Side-chain preferences of a nanobody modelled against CutA

A tyrosine at the very end of the target chain marked one edge of the site, which also took in a helix and a largely hydrophobic β-strand. The target was the periplasmic divalent cation tolerance protein CutA from Nitrososphaerota, possibly a single domain of it, and the binder was a nanobody. All structures were models, and every effect on binding was a computed estimate that had not been tested by experiment.

Target sequence: MKPVIIVSTFPSKQSVTSIAKLLVKKKLVACVNITKISSVYTWEKKIENRDEYLALFKTTKKINQY

Starting nanobody: EVQLVESGGGLVRAGGSLRLSCAASLRSFNSRIVVSGWFRQDPGKEREFVAAILTKGDDSSYPDSVKGRFTISKDNARNAVYLQMNNLKPEDTAVYYCAVLVFDVEELRFDLYWGQGTQVTVSS

In silico complex, binder last:
């Protein structure tokens, strides 16, 4: 598989940072760009707004082992 | 479409031990668990990282607050992850959540899935 950018969101900075550090350390991803975002969506017929964390994972060829 | 079921929580005296288990079931053959882990949460606070392990190899990570006392392990054949908690302290009291990072190879997406949580209470 060619290297790609994987986009995911996470509920807290600690959860995404902890996961990202492990993935980078083992070279499954080359880097992870993380930014705080505001998400707007409908839930239970109401408009909700929540802060979360957007992460861009730039993969390496090692992800192919999975 | 991942289902996570935690077990092993309960009440224990300080200094005691508990072993948490988490069984994962995947409905899609295009999905792979890449990281399994445990987080914990006190009411009204953010979830705190406790432990994580890669599905391949033995690479694991812990914060200083639990390092040396907690050990994460896995059984890939059963899609299970375990948390051995030794020398428990009152400050370890929390709801513990199993979490898995899943890579969808077709959609090229990571998704983070959470269990419903299991209560761990450590009394003095």
């Amino acid at each position: 598989m060619k290297p790609v950018i994987i986009v995911s969101t996470f509920p807290s900075k600690q959860s995404v940072t902890s996961i990202a550090k492990l993935l980078v350390k083992k070279k499954l991803v080359a880097c992870v760009n993380i930014t705080k975002i505001s998400s707007v969506y409908t839930w239970e017929k109401k408009i909700e707004n929540r802060d979360e964390y957007l992460a861009l994972f730039k993969t390496t060829k090692k992800i192919n082992q999975y | 479409e991942v289902q996570l079921v935690e077990s092993g929580g309960g009440l224990v005296r300080a200094g005691g031990s508990l072993r948490l288990s988490c069984a994962a079931s995947l409905r899609s053959f295009n999905s792979r668990i890449v990281v399994s882990g445990w987080f914990r949460q006190d009411p009204g606070k953010e979830r705190e990282f406790v432990a994580a392990i890669l599905t391949k190899g033995d690479d694991s990570s812990y914060p200083d607050s639990v390092k040396g006392r907690f050990t994460i392990s896995k059984d890939n054949a059963r899609n299970a992850v375990y948390l051995q908690m030794n020398n428990l302290k009152p400050e370890d009291t929390a709801v513990y959540y199993c979490a898995v990072l899943v890579f969808d190879v077709e959609e090229l997406r990571f998704d983070l899935y959470w269990g419903q949580g299991t209560q761990v209470t450590v009394s003095s």

Residues were numbered sequentially along each chain. Initially, CDR3 lay along the target strand, CDR2 and the framework met the helix, and CDR1 reached the target's Tyr66. Each mutant was built from, and compared with, the best design so far, termed the template.

The first mutation, Ile53 to Thr, altered a CDR2 residue that only grazed target Leu22. It was predicted to be tolerated, and the template was unchanged. Threonine kept the same marginal contact, suggesting that little depended on this side chain.

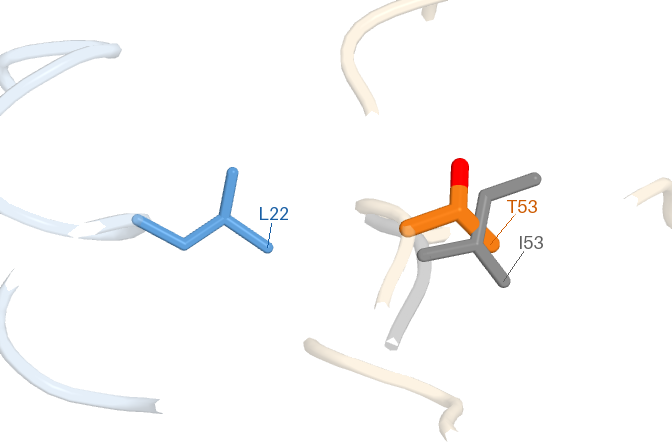
Ile53 to Thr beside target Leu22, with the old side chain in gray, the new in orange and the target in blue. These views use one predicted model apiece and draw its polar contacts as dashes; the text counts only contacts that most of the models share.

Two CDR3 mutations came together, Asp111 to Ile and Leu112 to Trp. The aspartate had no consistent partner, while the leucine rested against target Phe10 and Ile19. Superior by the score, this mutant became the template. Ile111 made no stable contact, and Trp112 kept both partners. Binder Val35, Phe39 and Phe49 gained contacts with target Ile19, Pro11 and Ser15, respectively, although Phe49 lost a backbone hydrogen bond to target Gln14. The larger ring may have filled the space between strand and helix better, but this mutant could not separate the two mutations.

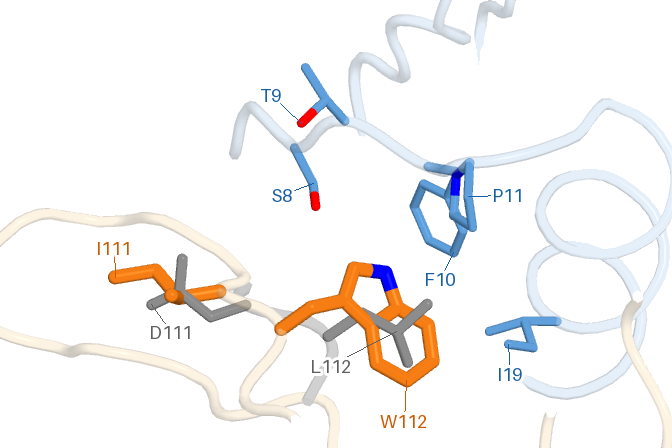
Leu112 to Trp and Asp111 to Ile, with target Phe10, Pro11 and Ile19.

Phe110 to His changed a CDR3 residue that contacted target Ile6, Phe57 and Ile63 while its backbone hydrogen-bonded to target Val7 and Ser8. The mutation was predicted to be severely damaging and was discarded. No reliable pose emerged; the smaller, more polar imidazole probably suited this hydrophobic patch poorly.

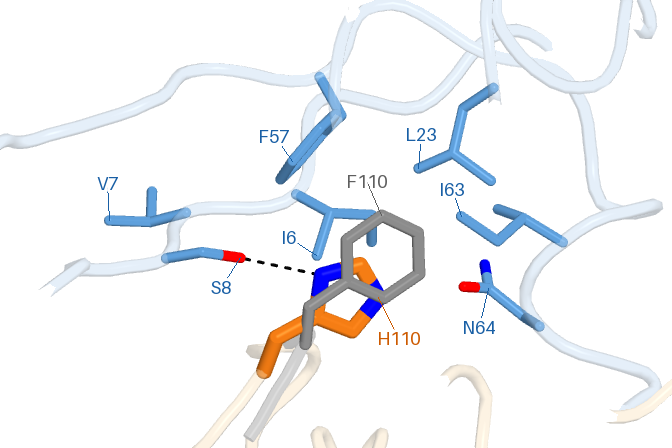
Phe110 to His among target Ile6, Val7, Ser8, Phe57 and Ile63.

In CDR2, Leu54 to Lys replaced a side chain lying against target Leu22 and Lys26. The mutant was far inferior by the score and was set aside. It could not be placed with confidence, plausibly because a positive charge had displaced nonpolar packing beside a target lysine.

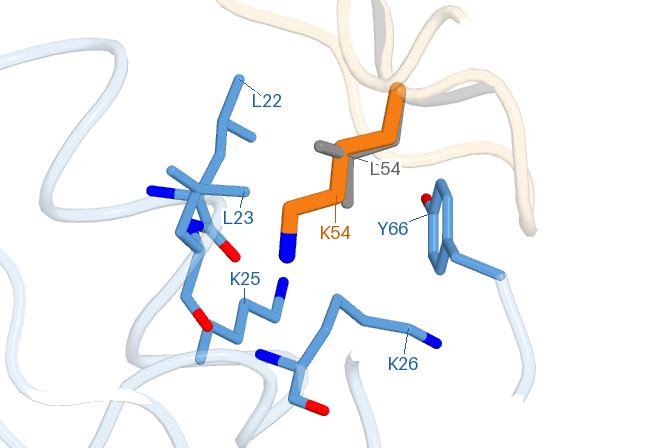
Leu54 to Lys, laid onto the earlier design's pose, near target Leu22, Lys25 and Lys26.

Ala52 to Leu was combined with Lys56 to Phe, both in CDR2. The alanine touched target Ile19, and the lysine met target Tyr66 and hydrogen-bonded to the backbone of target Gln65. Predicted to be damaging, the pair was dropped. The pose was uncertain, and although leucine may have crowded the helix, neither mutation could be blamed individually.

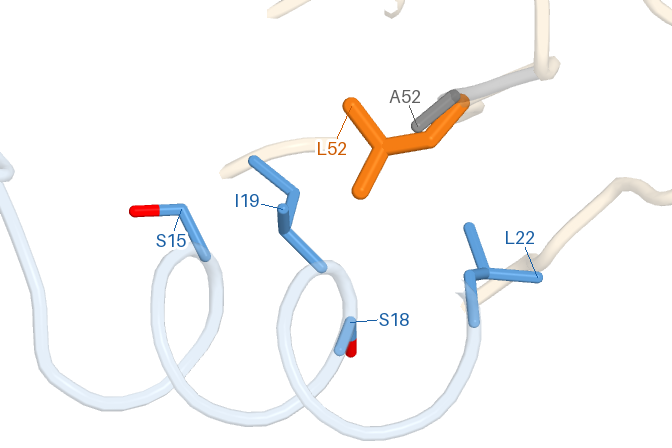
Ala52 to Leu facing target Ser15, Ser18, Ile19 and Leu22.

Ser60 to Thr added a methyl group to a CDR2 residue that brushed target Leu22. The score hardly moved, and the template stood. Threonine remained just as peripheral, though binder Ala52 lost contact with target Ile19.

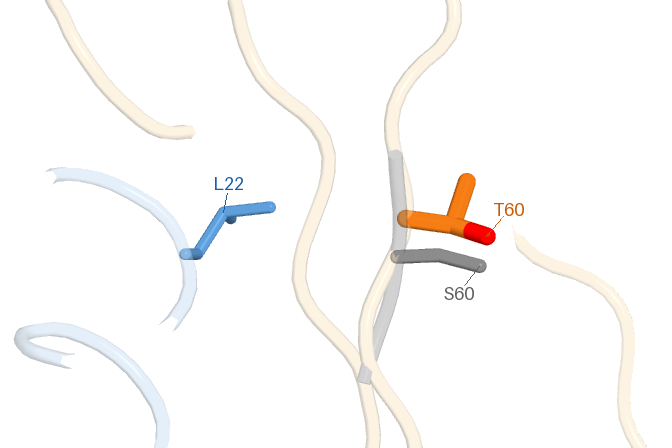
Ser60 to Thr near target Leu22.

Trp112 to Asn exchanged the CDR3 ring lying on target Phe10 and Ile19 for a small amide. This mutant was inferior by the score, so tryptophan stayed. Asparagine hydrogen-bonded to the backbone of target Thr9 but gave up both hydrophobic contacts, and binder Arg32 parted from target Tyr66. The new bond apparently did not repay these losses.

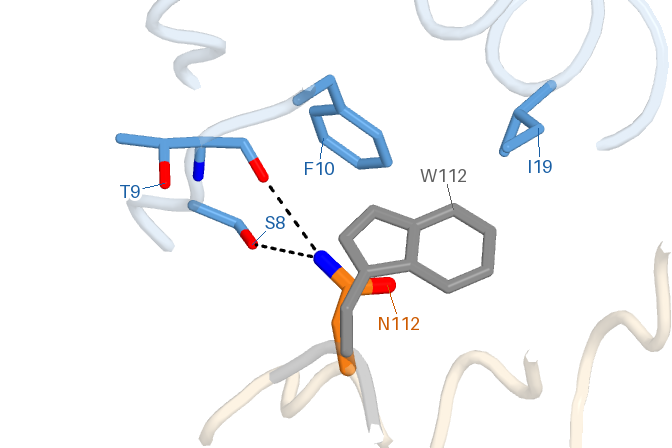
Trp112 to Asn with target Thr9, Phe10 and Ile19.

Lys56 to Ile replaced the CDR2 lysine that touched target Tyr66 and bonded to the backbone of target Gln65. It was predicted to be advantageous and entered the template. Isoleucine lost the hydrogen bond but packed against both residues, suggesting that a branched nonpolar group suited the target's chain end. Binder Leu108 also gained packing with target Val4 and a backbone hydrogen bond with target Val7, which may have contributed, while binder Asp59 lost a salt bridge to target Lys25.

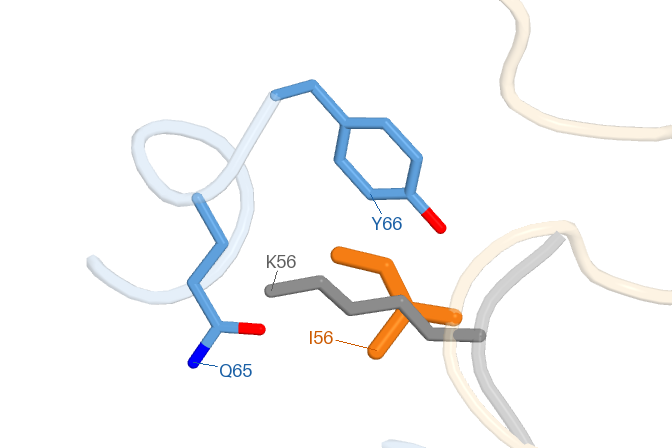
Lys56 to Ile beside target Gln65 and Tyr66.

Ser61 to Asn lengthened a CDR2 side chain in faint contact with target Ser18 and Leu22. The mutation was predicted to be tolerated but was not adopted. Asparagine hydrogen-bonded to the backbone of target Ser18, a gain perhaps offset by packing lost at binder Ala52 and Leu108.

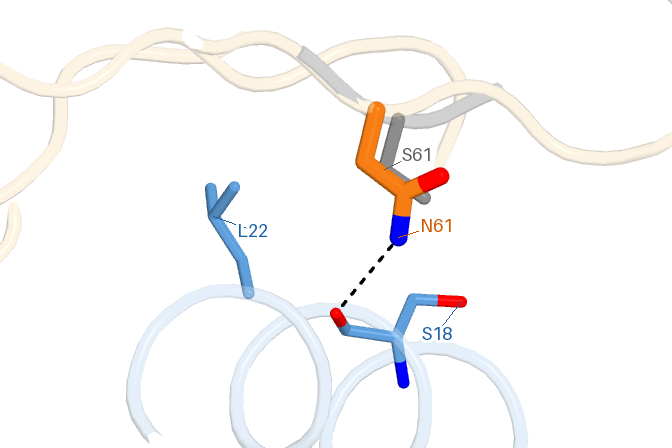
Ser61 to Asn alongside target Ser18 and Leu22.

In CDR1, Val34 to His altered a residue resting on target Tyr66. By the score the mutant was inferior, and valine was retained. Histidine kept that contact, touched target Ile63 and hydrogen-bonded to its backbone. However, binder Phe103 lost Ile63 and binder Asp59 no longer packed against target Lys26, so the larger, more polar ring may have unsettled the surrounding interface.

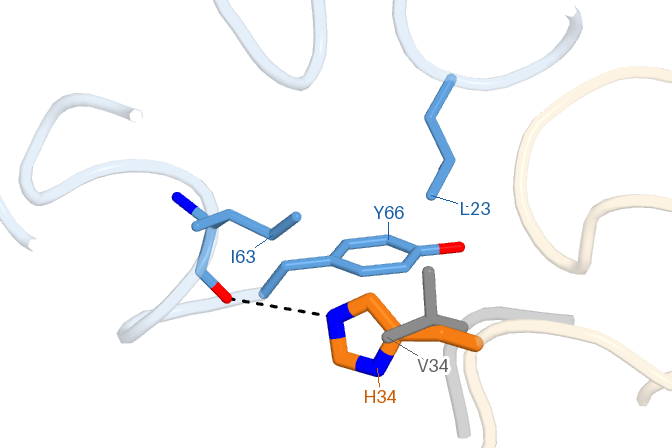
Val34 to His with target Leu23, Ile63 and Tyr66.

Trp112 to Leu put the starting residue back where the indole met target Phe10 and Ile19. The reversion was predicted to be strongly damaging and was rejected. Leucine still reached both partners, but binder Val35, Phe39 and Phe49 lost target Ile19, Pro11 and Gln14, respectively, as other contacts formed. Since Ile111 remained, tryptophan itself evidently mattered, perhaps by setting how the nanobody sat against the helix.

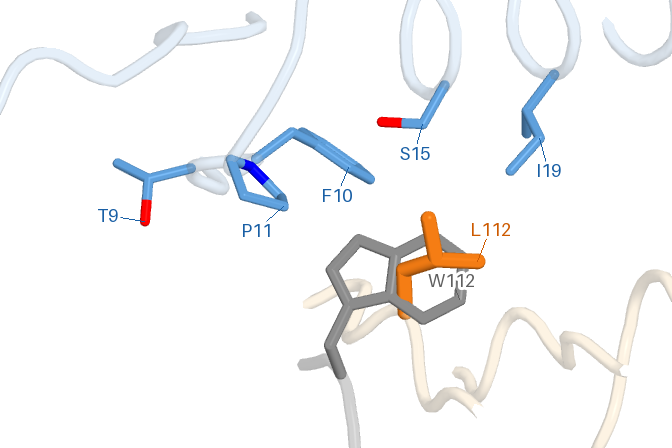
Trp112 to Leu among target Phe10, Pro11, Ser15 and Ile19.

Phe103 to Leu trimmed a CDR3 side chain that touched target Ile6 and Ile63. The mutant was superior by the score and took over as template. Leucine kept only Ile6, which binder Leu108 now also contacted. The smaller residue may have let the loop settle more closely onto the strand.

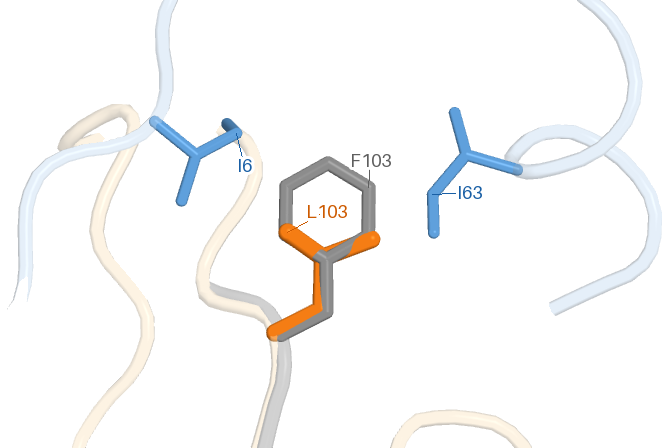
Phe103 to Leu next to target Ile6 and Ile63.

Ser31 to Leu concerned a CDR1 position with no persistent target contact. It was predicted to be highly damaging, and serine was kept. Leucine found no partner either, yet binder Leu103 and Leu108 lost their packing around target Val4 and Ile6. Local contacts did not explain this; an indirect change in loop shape was one possibility.

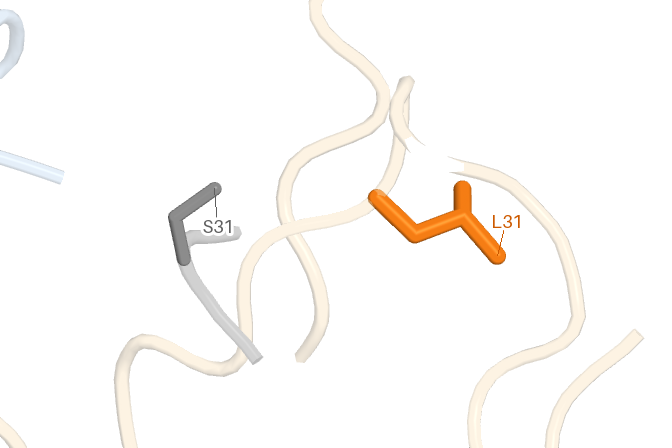
Ser31 to Leu, with the old binder laid onto the new pose and no target residue near enough to draw.

Arg109 to Met removed a CDR3 charge that skimmed target Ile6 and Val7. Mutant and template were about level by the score, so arginine remained. Methionine made equally slight contact, presumably because this side chain pointed largely away from the strand.

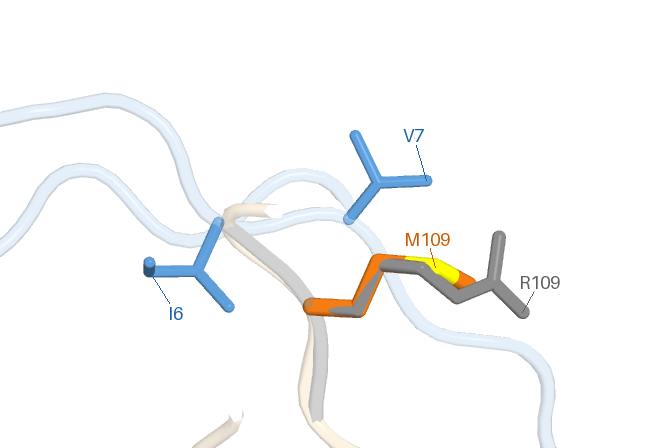
Arg109 to Met near target Ile6 and Val7.

Leu54 to Val and Trp112 to Tyr shrank two side chains at once, the first contacting target Leu22 and Lys26, the second target Phe10 and Ile19. The combination was markedly inferior by the score and went no further. It yielded no dependable pose. Either smaller residue might have left a gap, but their effects could not be separated.

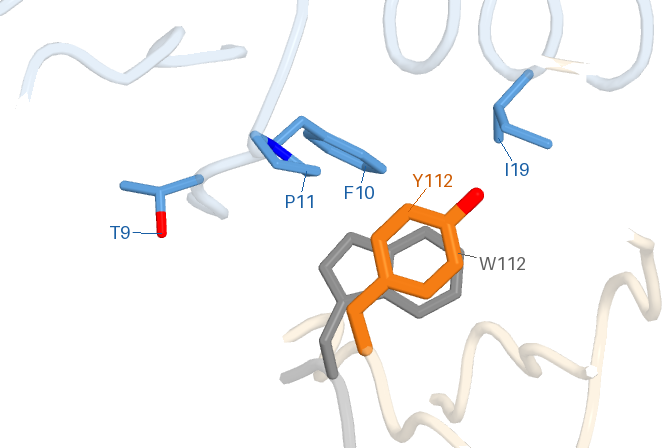
Trp112 to Tyr with target Thr9, Phe10, Pro11 and Ile19.

Trp112 to Leu was also made in the template carrying Leu103, where tryptophan still lay on target Phe10 and Ile19. Again it was predicted to be severely damaging and was not kept. Leucine held both contacts and binder Leu101 joined it, but binder Val35 and Phe49 lost contacts along the target helix, consistent with a positioning role for the indole.

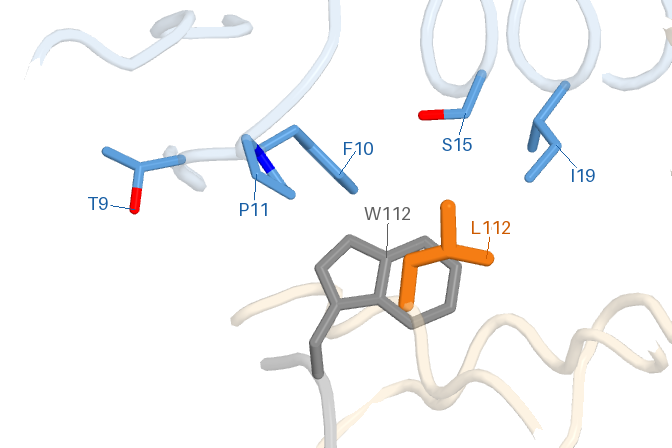
Trp112 to Leu beside target Phe10, Pro11, Ser15 and Ile19.

Val34 to Thr swapped a methyl for a hydroxyl where CDR1 met target Tyr66. The mutant was inferior by the score, leaving the template in place. The contact persisted, so the cost may have come from partly burying a polar group, an inference that also fitted histidine.

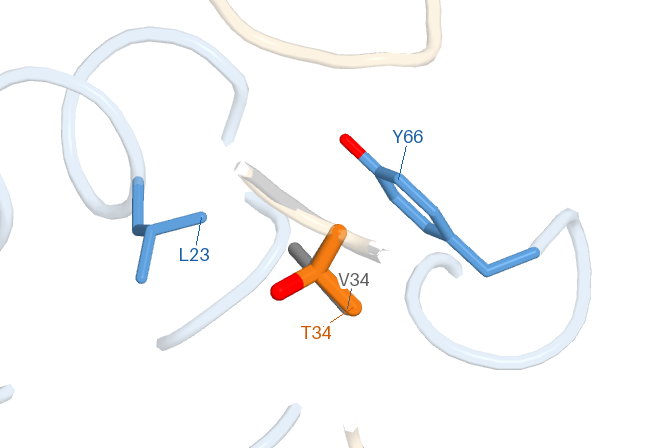
Val34 to Thr near target Leu23 and Tyr66.

The best design carried Lys56 to Ile, Phe103 to Leu, Asp111 to Ile and Leu112 to Trp. It was far superior to the start by the score, and its interface was predicted with confidence.

Final nanobody: EVQLVESGGGLVRAGGSLRLSCAASLRSFNSRIVVSGWFRQDPGKEREFVAAILTIGDDSSYPDSVKGRFTISKDNARNAVYLQMNNLKPEDTAVYYCAVLVLDVEELRFIWYWGQGTQVTVSS

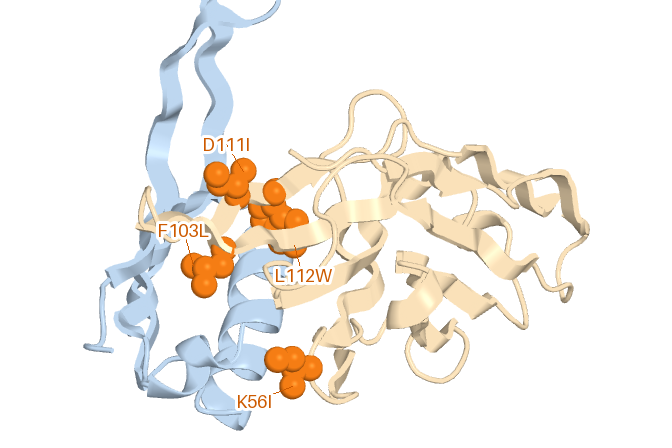
The final complex, with the target in pale blue, the binder in pale orange and side chains that differ from the start as orange spheres.

Overall, the predictions favored a largely hydrophobic binder surface, with the backbone of binder Leu108 and Phe110 paired to the target strand. In CDR3 they preferred tryptophan at 112 against target Phe10 and Ile19, phenylalanine at 110 against target Ile6 and Phe57, and leucine over phenylalanine at 103. Branched nonpolar residues at binder positions 34 and 56 suited target Tyr66, while binder Leu54 suited the helix at target Leu22 and Lys26. Framework Phe39 and Phe49 and the salt bridge from binder Asp59 to target Lys26 also lined the modelled interface but were never varied, and Ile111 was never assessed alone. Binder positions 53, 60, 61 and 109 accepted the substitutions tried. The predictions disfavored smaller residues at 112, leucine at 31, lysine at 54, and polar groups at 34 or 110; a new hydrogen bond did not by itself make a design better.